The target was acyl-CoA thioesterase from Amycolatopsis.

Target sequence: MMTIDPRDRRQRDYPVLRPIPLRWADIDTYGHVNNAVNYVLMDTLVNGWLGEQTGVDIRTDLSGFAVVAETSCRYFREMQFTMTPLLGLRLEGASRSSVRYEIGFFIDDAAPAAVGRFVHVYIDPQSRRPVEIPGRVRQALELLED

Starting binder sequence: DRDFDADDARNWDWLDDEAEEKVNGADIVEVTITYDIDTGELTVTFTYDDGSTVRFVIDADGFFRLDR

Here is the predicted structure of the unmutated complex.
């Protein structure tokens, strides 16, 4: 499957859109958003959304424990302190034990300022082996399907 | 060796500064963070606009190393 150029994404490509304001602590001393902030924003979006949709404590109440196997973020425009980015969440794909999300970072209604990927792998917290995606999570993921 | 705390923004600021020192005159265009569930290691890769990369490894005990 050909990958869509991230610069061609628009807000309408994302079933879930959430404003997530940048915090004062997210800005370095020169006014730049540091590279780890996008990871925190994606983590907040995905886990917050899953908590809302599943209705449980996703850390303790699911049949598997999610670990973040990979995140990446490709930057096109700098996000500055005075901005409140709108983050879009869509499902890139899912396997038996993993979920791949794509996240768009929008500072206006045009092309994204950044596009990231965020990968959960569900494991048994004791054995640390992969397990099936919990049923409550699979139900939530149906809301991201087109 | 440096202890790394992912929840402390100052550790991320320091890592970004080290990454900029490694590739003078190039801008960071992508950051990838990979967690190895078998080893517990966290790998942070900075990709620059000239195609070069800089990689840092944070081991399971929290110690930071440059992975050249």
């Amino acid at each position: 499957m050909m990958t869509i150029d991230p610069r061609d994404r628009r807000q309408r490509d994302y079933p879930v859109l959430r404003p997530i304001p940048l915090r004062w602590a997210d800005i370095d001393t020169y006014g730049h958003v540091n590279n780890a902030v996008n990871y925190v924003l994606m983590d907040t979006l995905v886990n917050g959304w899953l908590g809302e949709q599943t209705g449980v404590d996703i850390r303790t109440d699911l049949s598997g424990f999610a670990v973040v196997a990979e995140t990446s973020c490709r930057y096109f425009r700098e996000m500055q302190f005075t901005m409140t980015p709108l983050l879009g969440l869509r499902l890139e794909g899912a396997s038996r034990s993993s979920v791949r999300y794509e996240i768009g970072f929008f500072i206006d209604d045009a092309a994204p300022a950044a596009v990231g990927r965020f990968v959960h792998v569900y494991i048994d917290p004791q054995s640390r082996r992969p397990v099936e995606i919990p049923g409550r999570v699979r139900q939530a993921l149906e809301l991201l399907e087109d | 060796d440096r202890d790394f705390d992912a929840d402390d923004a100052r550790n991320w600021d320091w890592l970004d500064d080290e990454a900029e020192e490694k590739v003078n005159g190039a801008d960071i265009v992508e950051v990838t963070i990979t967690y190895d569930i078998d080893t517990g290691e966290l790998t942070v890769t900075f990709t620059y606009d000239d195609g070069s990369t800089v990689r840092f490894v944070i081991d399971a005990d929290g110690f930071f190393r440059l992975d050249r």

Every structure and binding outcome here was predicted by computation, not measured.

## Design 1: V29A

For V29A, the predicted binding verdict was unfavorable against the starting binder, which remained the baseline. Val29, on the binder's first strand, had made a backbone hydrogen bond with target Tyr75. With alanine there, the binder could not be placed reliably. Alanine has the same backbone groups, so the smaller side chain may have supported the strand less well.

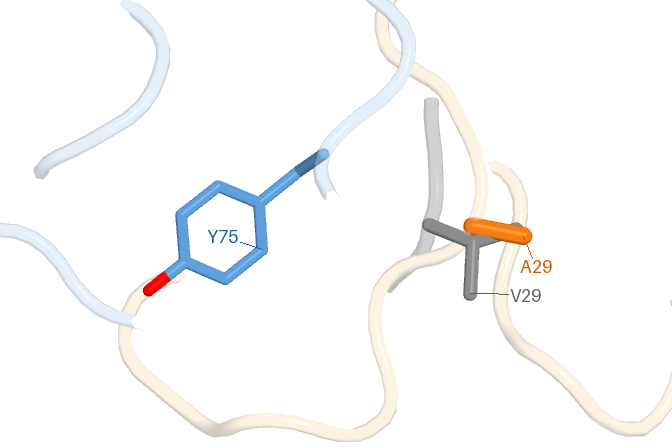
V29A near target Tyr75, with the old side chain in gray, the new one in orange and the target in blue. Only one of the repeated predictions is pictured each time, with dashes for its possible hydrogen bonds; a bond that most other predictions lack is treated as absent in the text.

## Design 2: I33S

The modelled outcome of I33S for target engagement was essentially no change. Binder Ile33, on the same strand, had rested against target Tyr39. Serine gave up that packing, kept the backbone pairing with target Thr71 and added a hydrogen bond to it. The pose shifted, bringing the backbone of binder Ile37 into a hydrogen bond with target Arg128 and parting binder Thr32 from target Glu70. Gains and losses apparently cancelled, and the baseline stood.

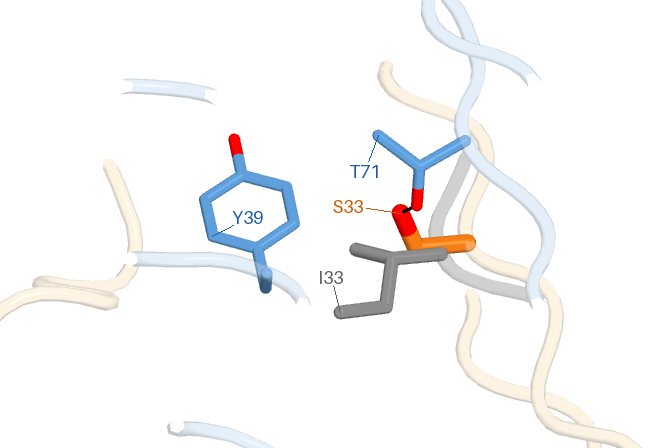
I33S beside target Tyr39 and Thr71.

## Design 3: I33S+Y35L+I37L

Computed against the baseline, I33S+Y35L+I37L was positive for binding. Binder Ser33 again traded packing against target Tyr39 for a hydrogen bond to Thr71. Further along the strand, Leu35 lost the tyrosine's hydrogen bond to target Arg128, but kept the backbone pairing with target Ala69 and now packed against it. In the following loop, Ile37 had only grazed target Val67 and Arg128, whereas Leu37 settled against target Val121. Binder Thr32 again left target Glu70.

Since I33S alone had been neutral, the gain probably involved one or both leucines meeting nonpolar target surface, though their shares and any cooperation with serine were unresolved. All three mutations entered the baseline.

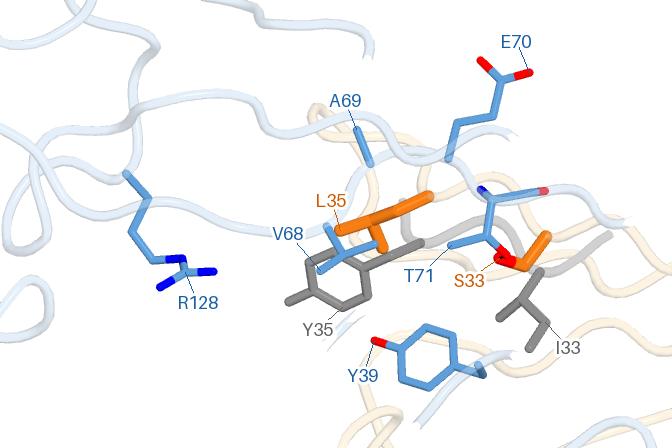
I33S+Y35L with target Tyr39, Ala69, Thr71 and Arg128 among the surrounding residues.

## Design 4: V29A

On the new baseline, the predicted verdict on V29A was strongly unfavorable. Binder Val29 had still paired with the backbone of target Tyr75, and alanine again left no dependable bound arrangement. Valine favors strands more than alanine does, which may explain why the mutation was discarded in both backgrounds.

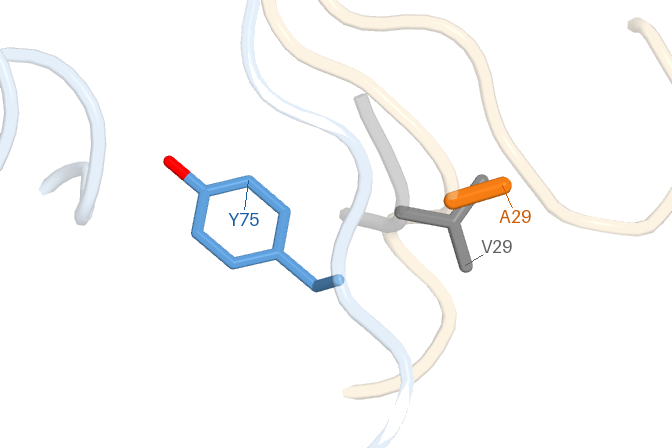
V29A opposite target Tyr75.

## Design 5: I28P

The expected outcome of I28P for engagement was a loss, and it was dropped. Binder Ile28, in the loop just before the first strand, had only brushed target Asn35 and Tyr75. The proline variant's placement was uncertain. Proline restricts the backbone and removes its amide hydrogen, so it may have disturbed the entry into the strand.

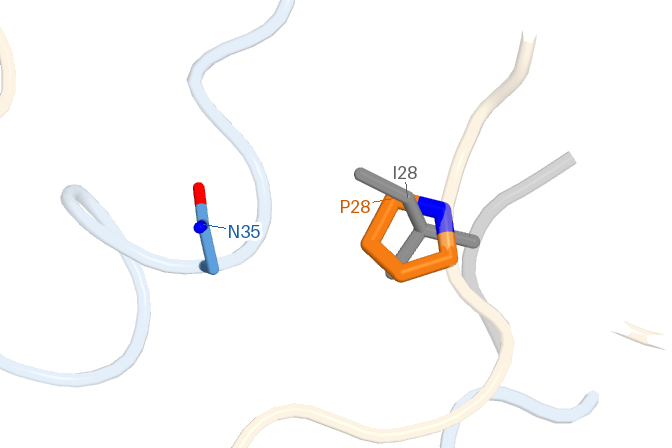
I28P near target Asn35.

## Design 6: E30M

Computed against the baseline, E30M was flat for binding and was not kept. Glu30 on the binder's first strand had lain against target Arg74, and methionine did likewise, while binder Asp16 stopped packing against target Asn35. Removing the negative charge at no net cost suggested that side-chain packing mattered more here than attraction to the arginine.

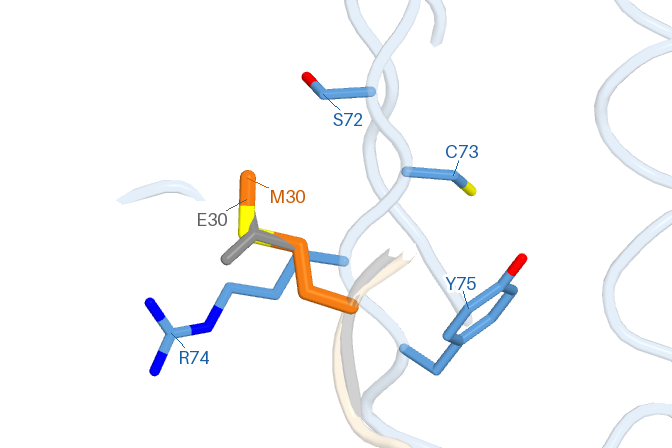
E30M alongside target Ser72, Cys73, Arg74 and Tyr75.

## Design 7: E30S

For E30S, the predicted binding verdict was unfavorable, so the binder retained Glu30. Where glutamate had leaned on target Arg74, serine yielded no trustworthy pose. Taken with the methionine result, this suggested that the position needed a side chain long enough to lie along the arginine, charged or not.

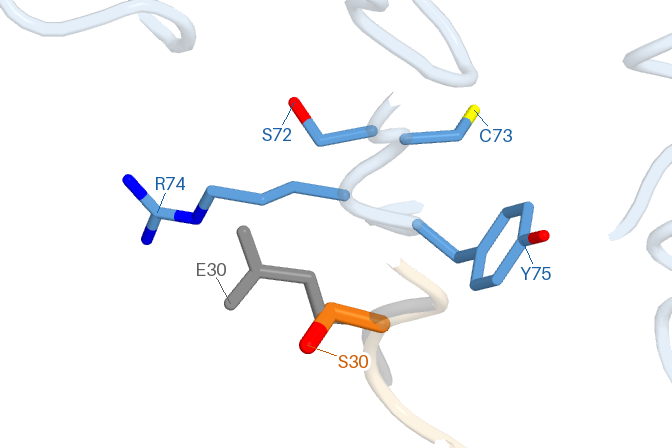
E30S facing target Arg74 and its neighbors Ser72, Cys73 and Tyr75.

## Design 8: V31E

The modelled outcome of V31E for engagement was a large loss. Binder Val31 had packed against target Asn35 while pairing with the backbone of target Cys73. With glutamate, the complex could not be modelled with confidence. A carboxylate is costly to remove from water and probably fitted poorly where a compact nonpolar strand residue had been. Valine stayed.

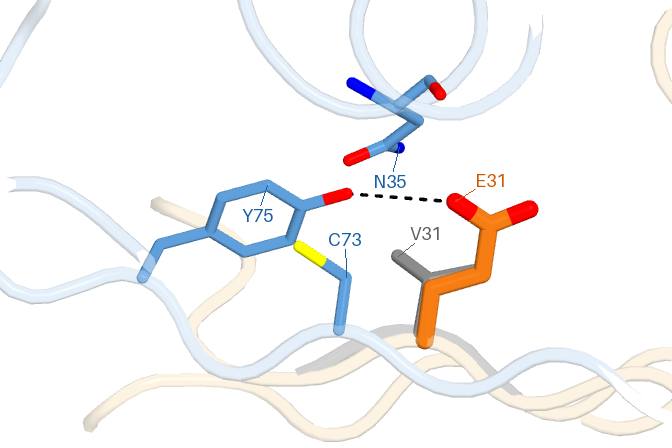
V31E among target Asn35, Cys73 and Tyr75.

## Design 9: S33V

Computed against the baseline, S33V was strongly negative for binding, and serine was retained. Binder Ser33 had held target Thr71 through both backbone and side chain, whereas the valine variant had no reliable placement. Losing the hydroxyl may have contributed, but isoleucine also lacks one and had matched serine in the starting binder. Any preference for serine therefore seemed to depend on the neighboring mutations or on exact side-chain shape.

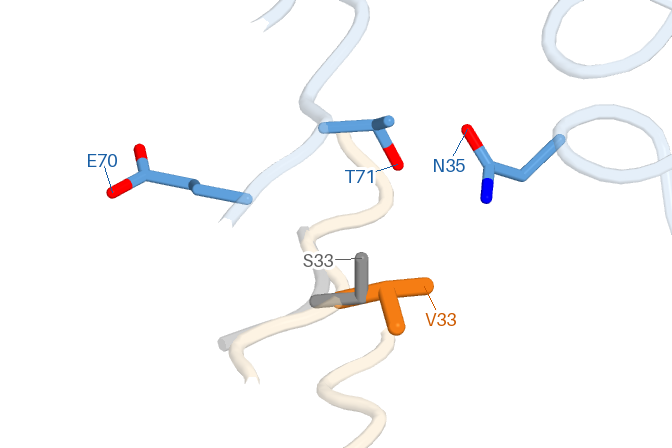
S33V with target Asn35, Glu70 and Thr71.

## Design 10: A6R

For A6R, the predicted binding verdict was favorable, and it joined the baseline. Ala6, in a binder loop, had made only glancing contact with target Tyr39. Arginine reached target Val68 as well, but touched both lightly. Elsewhere, binder Asp16 gained packing against target Asn34, and binder Val31 lost its packing against target Asn35. The longer reach may have helped, although these contacts did not clearly explain the gain.

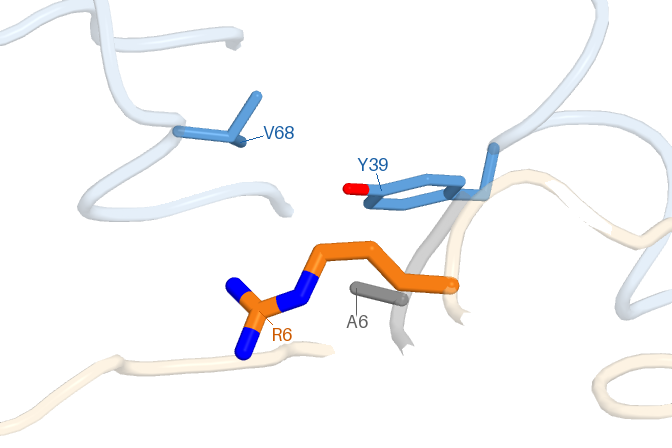
A6R near target Tyr39 and Val68.

## Design 11: D16Q

The expected outcome of D16Q for engagement was an improvement, and it was carried forward. Asp16, on the binder's first helix, had packed against target Asn34, Asn35 and Ala36 and hydrogen-bonded to Asn35. Glutamine only skimmed those residues, so the contacts did not account for the result. One possibility was that a neutral amide cost less than a charge to hold against this uncharged patch.

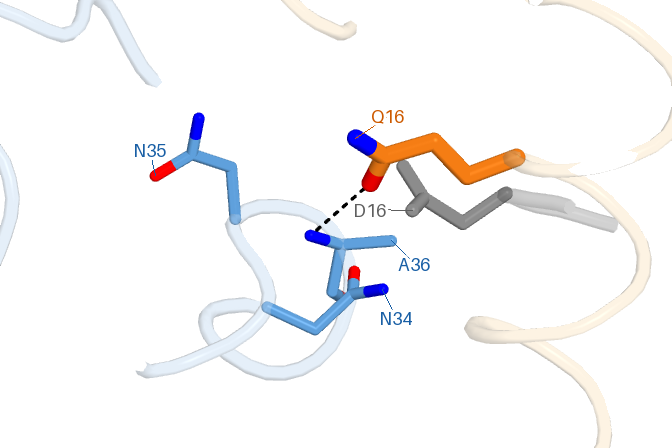
D16Q beside target Asn34, Asn35 and Ala36.

## Design 12: F64P

Computed against the baseline, F64P was positive for binding and was adopted. Position 64 lay on the binder's fourth strand, where neither phenylalanine nor proline made lasting contact with the target. An indirect effect through the binder's fold was possible, but the contacts offered no explanation.

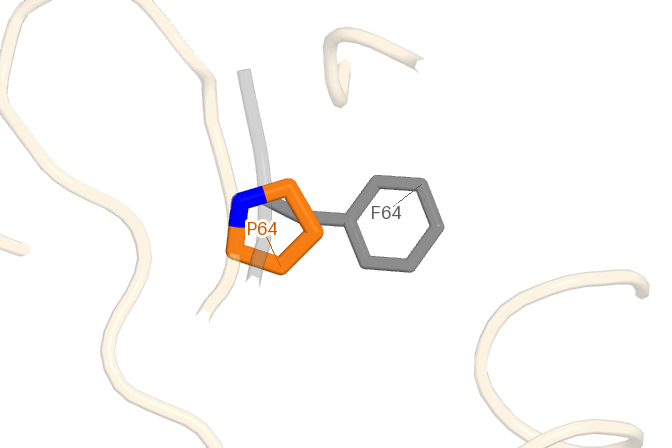
F64P, with no target residue close enough to be drawn.

## Design 13: I28H

For I28H, the predicted binding verdict was strongly unfavorable. Binder Ile28 had scarcely met target Asn35, while histidine both packed against it and hydrogen-bonded to it. The added contact therefore did not explain the outcome. As proline had also fared worse, isoleucine may have helped shape this loop, and it stayed in the baseline.

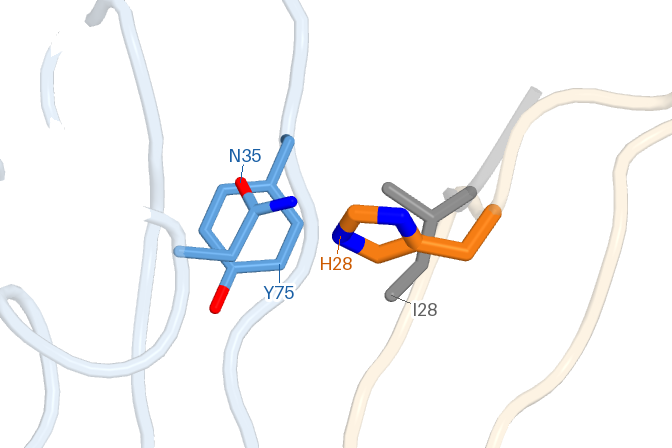
I28H near target Asn35 and Tyr75.

## Design 14: F46Y

The modelled outcome of F46Y for engagement was no appreciable change, and the baseline stood. Neither Phe46 nor its replacement, on the binder's second strand, engaged the target steadily. The binder apparently tolerated an extra hydroxyl on the ring without profiting from it.

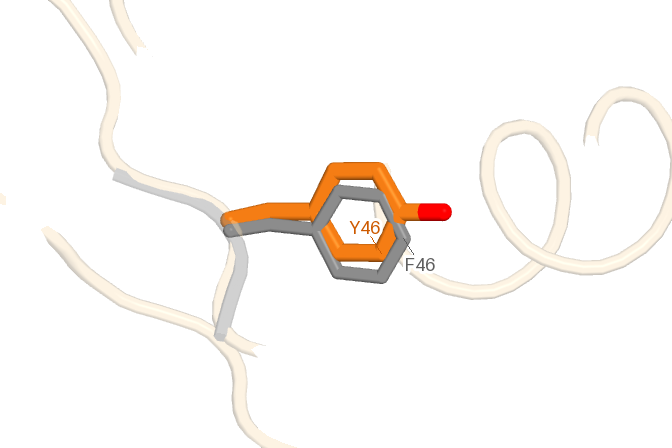
F46Y, with no target residue near enough to appear.

## Design 15: R6P+D17N+R68N

Computed against the baseline, R6P+D17N+R68N was negative for binding, and none of the mutations was kept. By this stage, binder Arg6 packed against target Tyr39 and Val68 and hydrogen-bonded to Tyr39 and the Val68 backbone. Proline merely grazed target Val40. Binder positions 17, in the first helix, and 68, at the chain's end, had no persistent target contact before or after. Losing the Arg6 contacts was the likeliest cause, although no design isolated R6P.

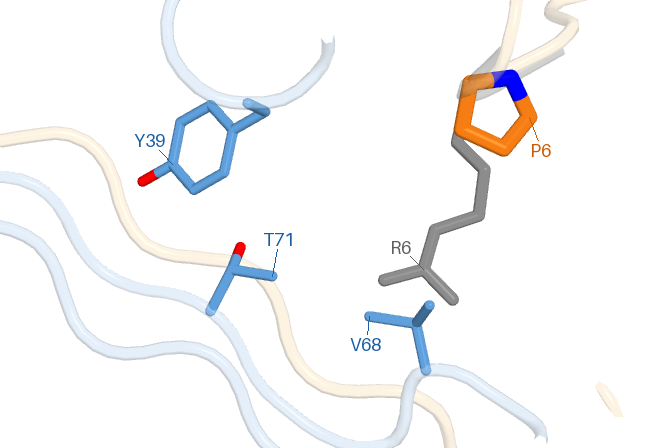
R6P with target Tyr39, Val68 and Thr71.

## Design 16: T34I

For T34I, the predicted binding verdict was neutral, and threonine stayed. Although binder position 34 belonged to the first strand, both side chains only brushed target Ala69 and Glu70. The added nonpolar bulk probably found little to pack against.

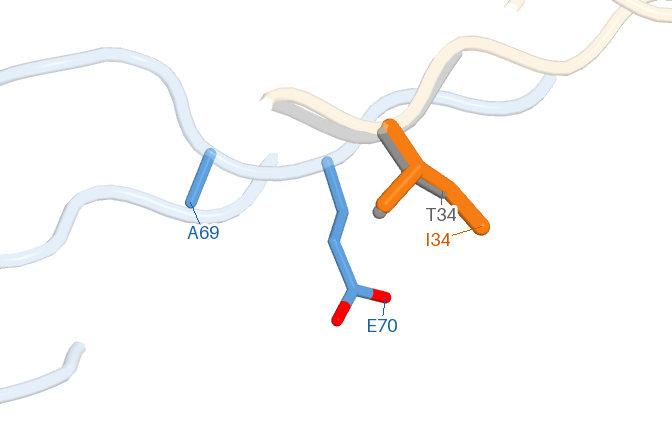
T34I next to target Ala69 and Glu70.

## Design 17: V29L

The expected outcome of V29L for engagement was little or no change, leaving the baseline as it was. Binder Leu29 preserved the backbone hydrogen bond with target Tyr75, and binder Gln16 gained one to the backbone of target Ala36. Leucine was tolerated where alanine had not been, suggesting that nonpolar bulk mattered more than valine's particular branching.

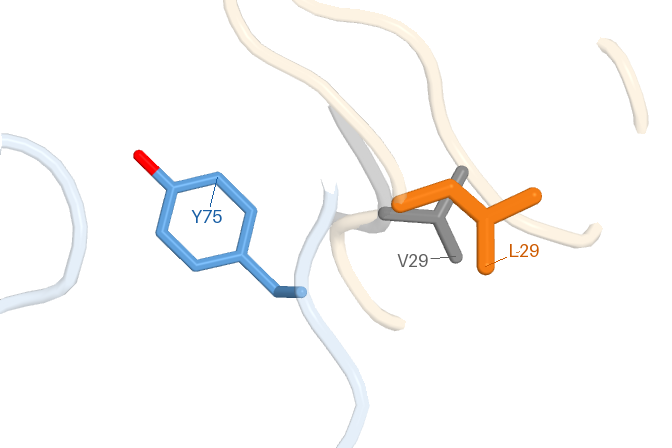
V29L opposite target Tyr75.

## What the predictions favored

The best overall was design 12, which carried A6R+D16Q+I33S+Y35L+I37L+F64P and was predicted to bind far better than the starting binder.

Final sequence: DRDFDRDDARNWDWLQDEAEEKVNGADIVEVTSTLDLDTGELTVTFTYDDGSTVRFVIDADGFPRLDR

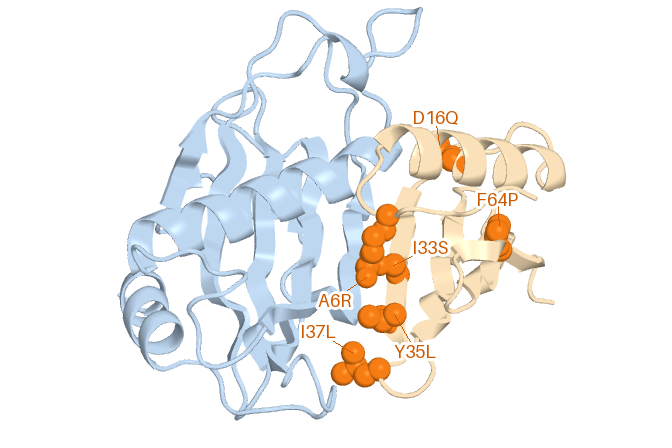
The final complex, with the target in pale blue, the binder in pale orange and side chains that differ from the start as orange spheres.

The predictions favored a binder strand paired along a target strand, with binder Val29, Val31, Ser33 and Leu35 bonded backbone to backbone with target Tyr75, Cys73, Thr71 and Ala69, respectively. On the binder, they favored valine or leucine at 29, a long side chain at 30 to lie against target Arg74, and compact, nonpolar valine at 31 against target Tyr75. Serine at 33 and leucines at 35 and 37 were favored as a set, offering a hydroxyl to target Thr71 and nonpolar packing to target Ala69, Val67 and Val121.

Beyond the strand, arginine was favored at binder position 6, reaching target Tyr39 and Val68. Binder Trp12 packed against target Ala36 and Tyr39, Asp13 hydrogen-bonded to target Asn34, and Thr32 met target Ser72, though none was varied. Binder Asp7, close to the like charge of target Asp43, was also untested. Gln16 and Pro64 in the binder were favored for reasons the contacts did not reveal.

The predictions argued against shrinking binder position 29 to alanine or 30 to serine, placing glutamate at 31, exchanging Ser33 for valine once the leucines were present, and replacing Ile28 with proline or histidine.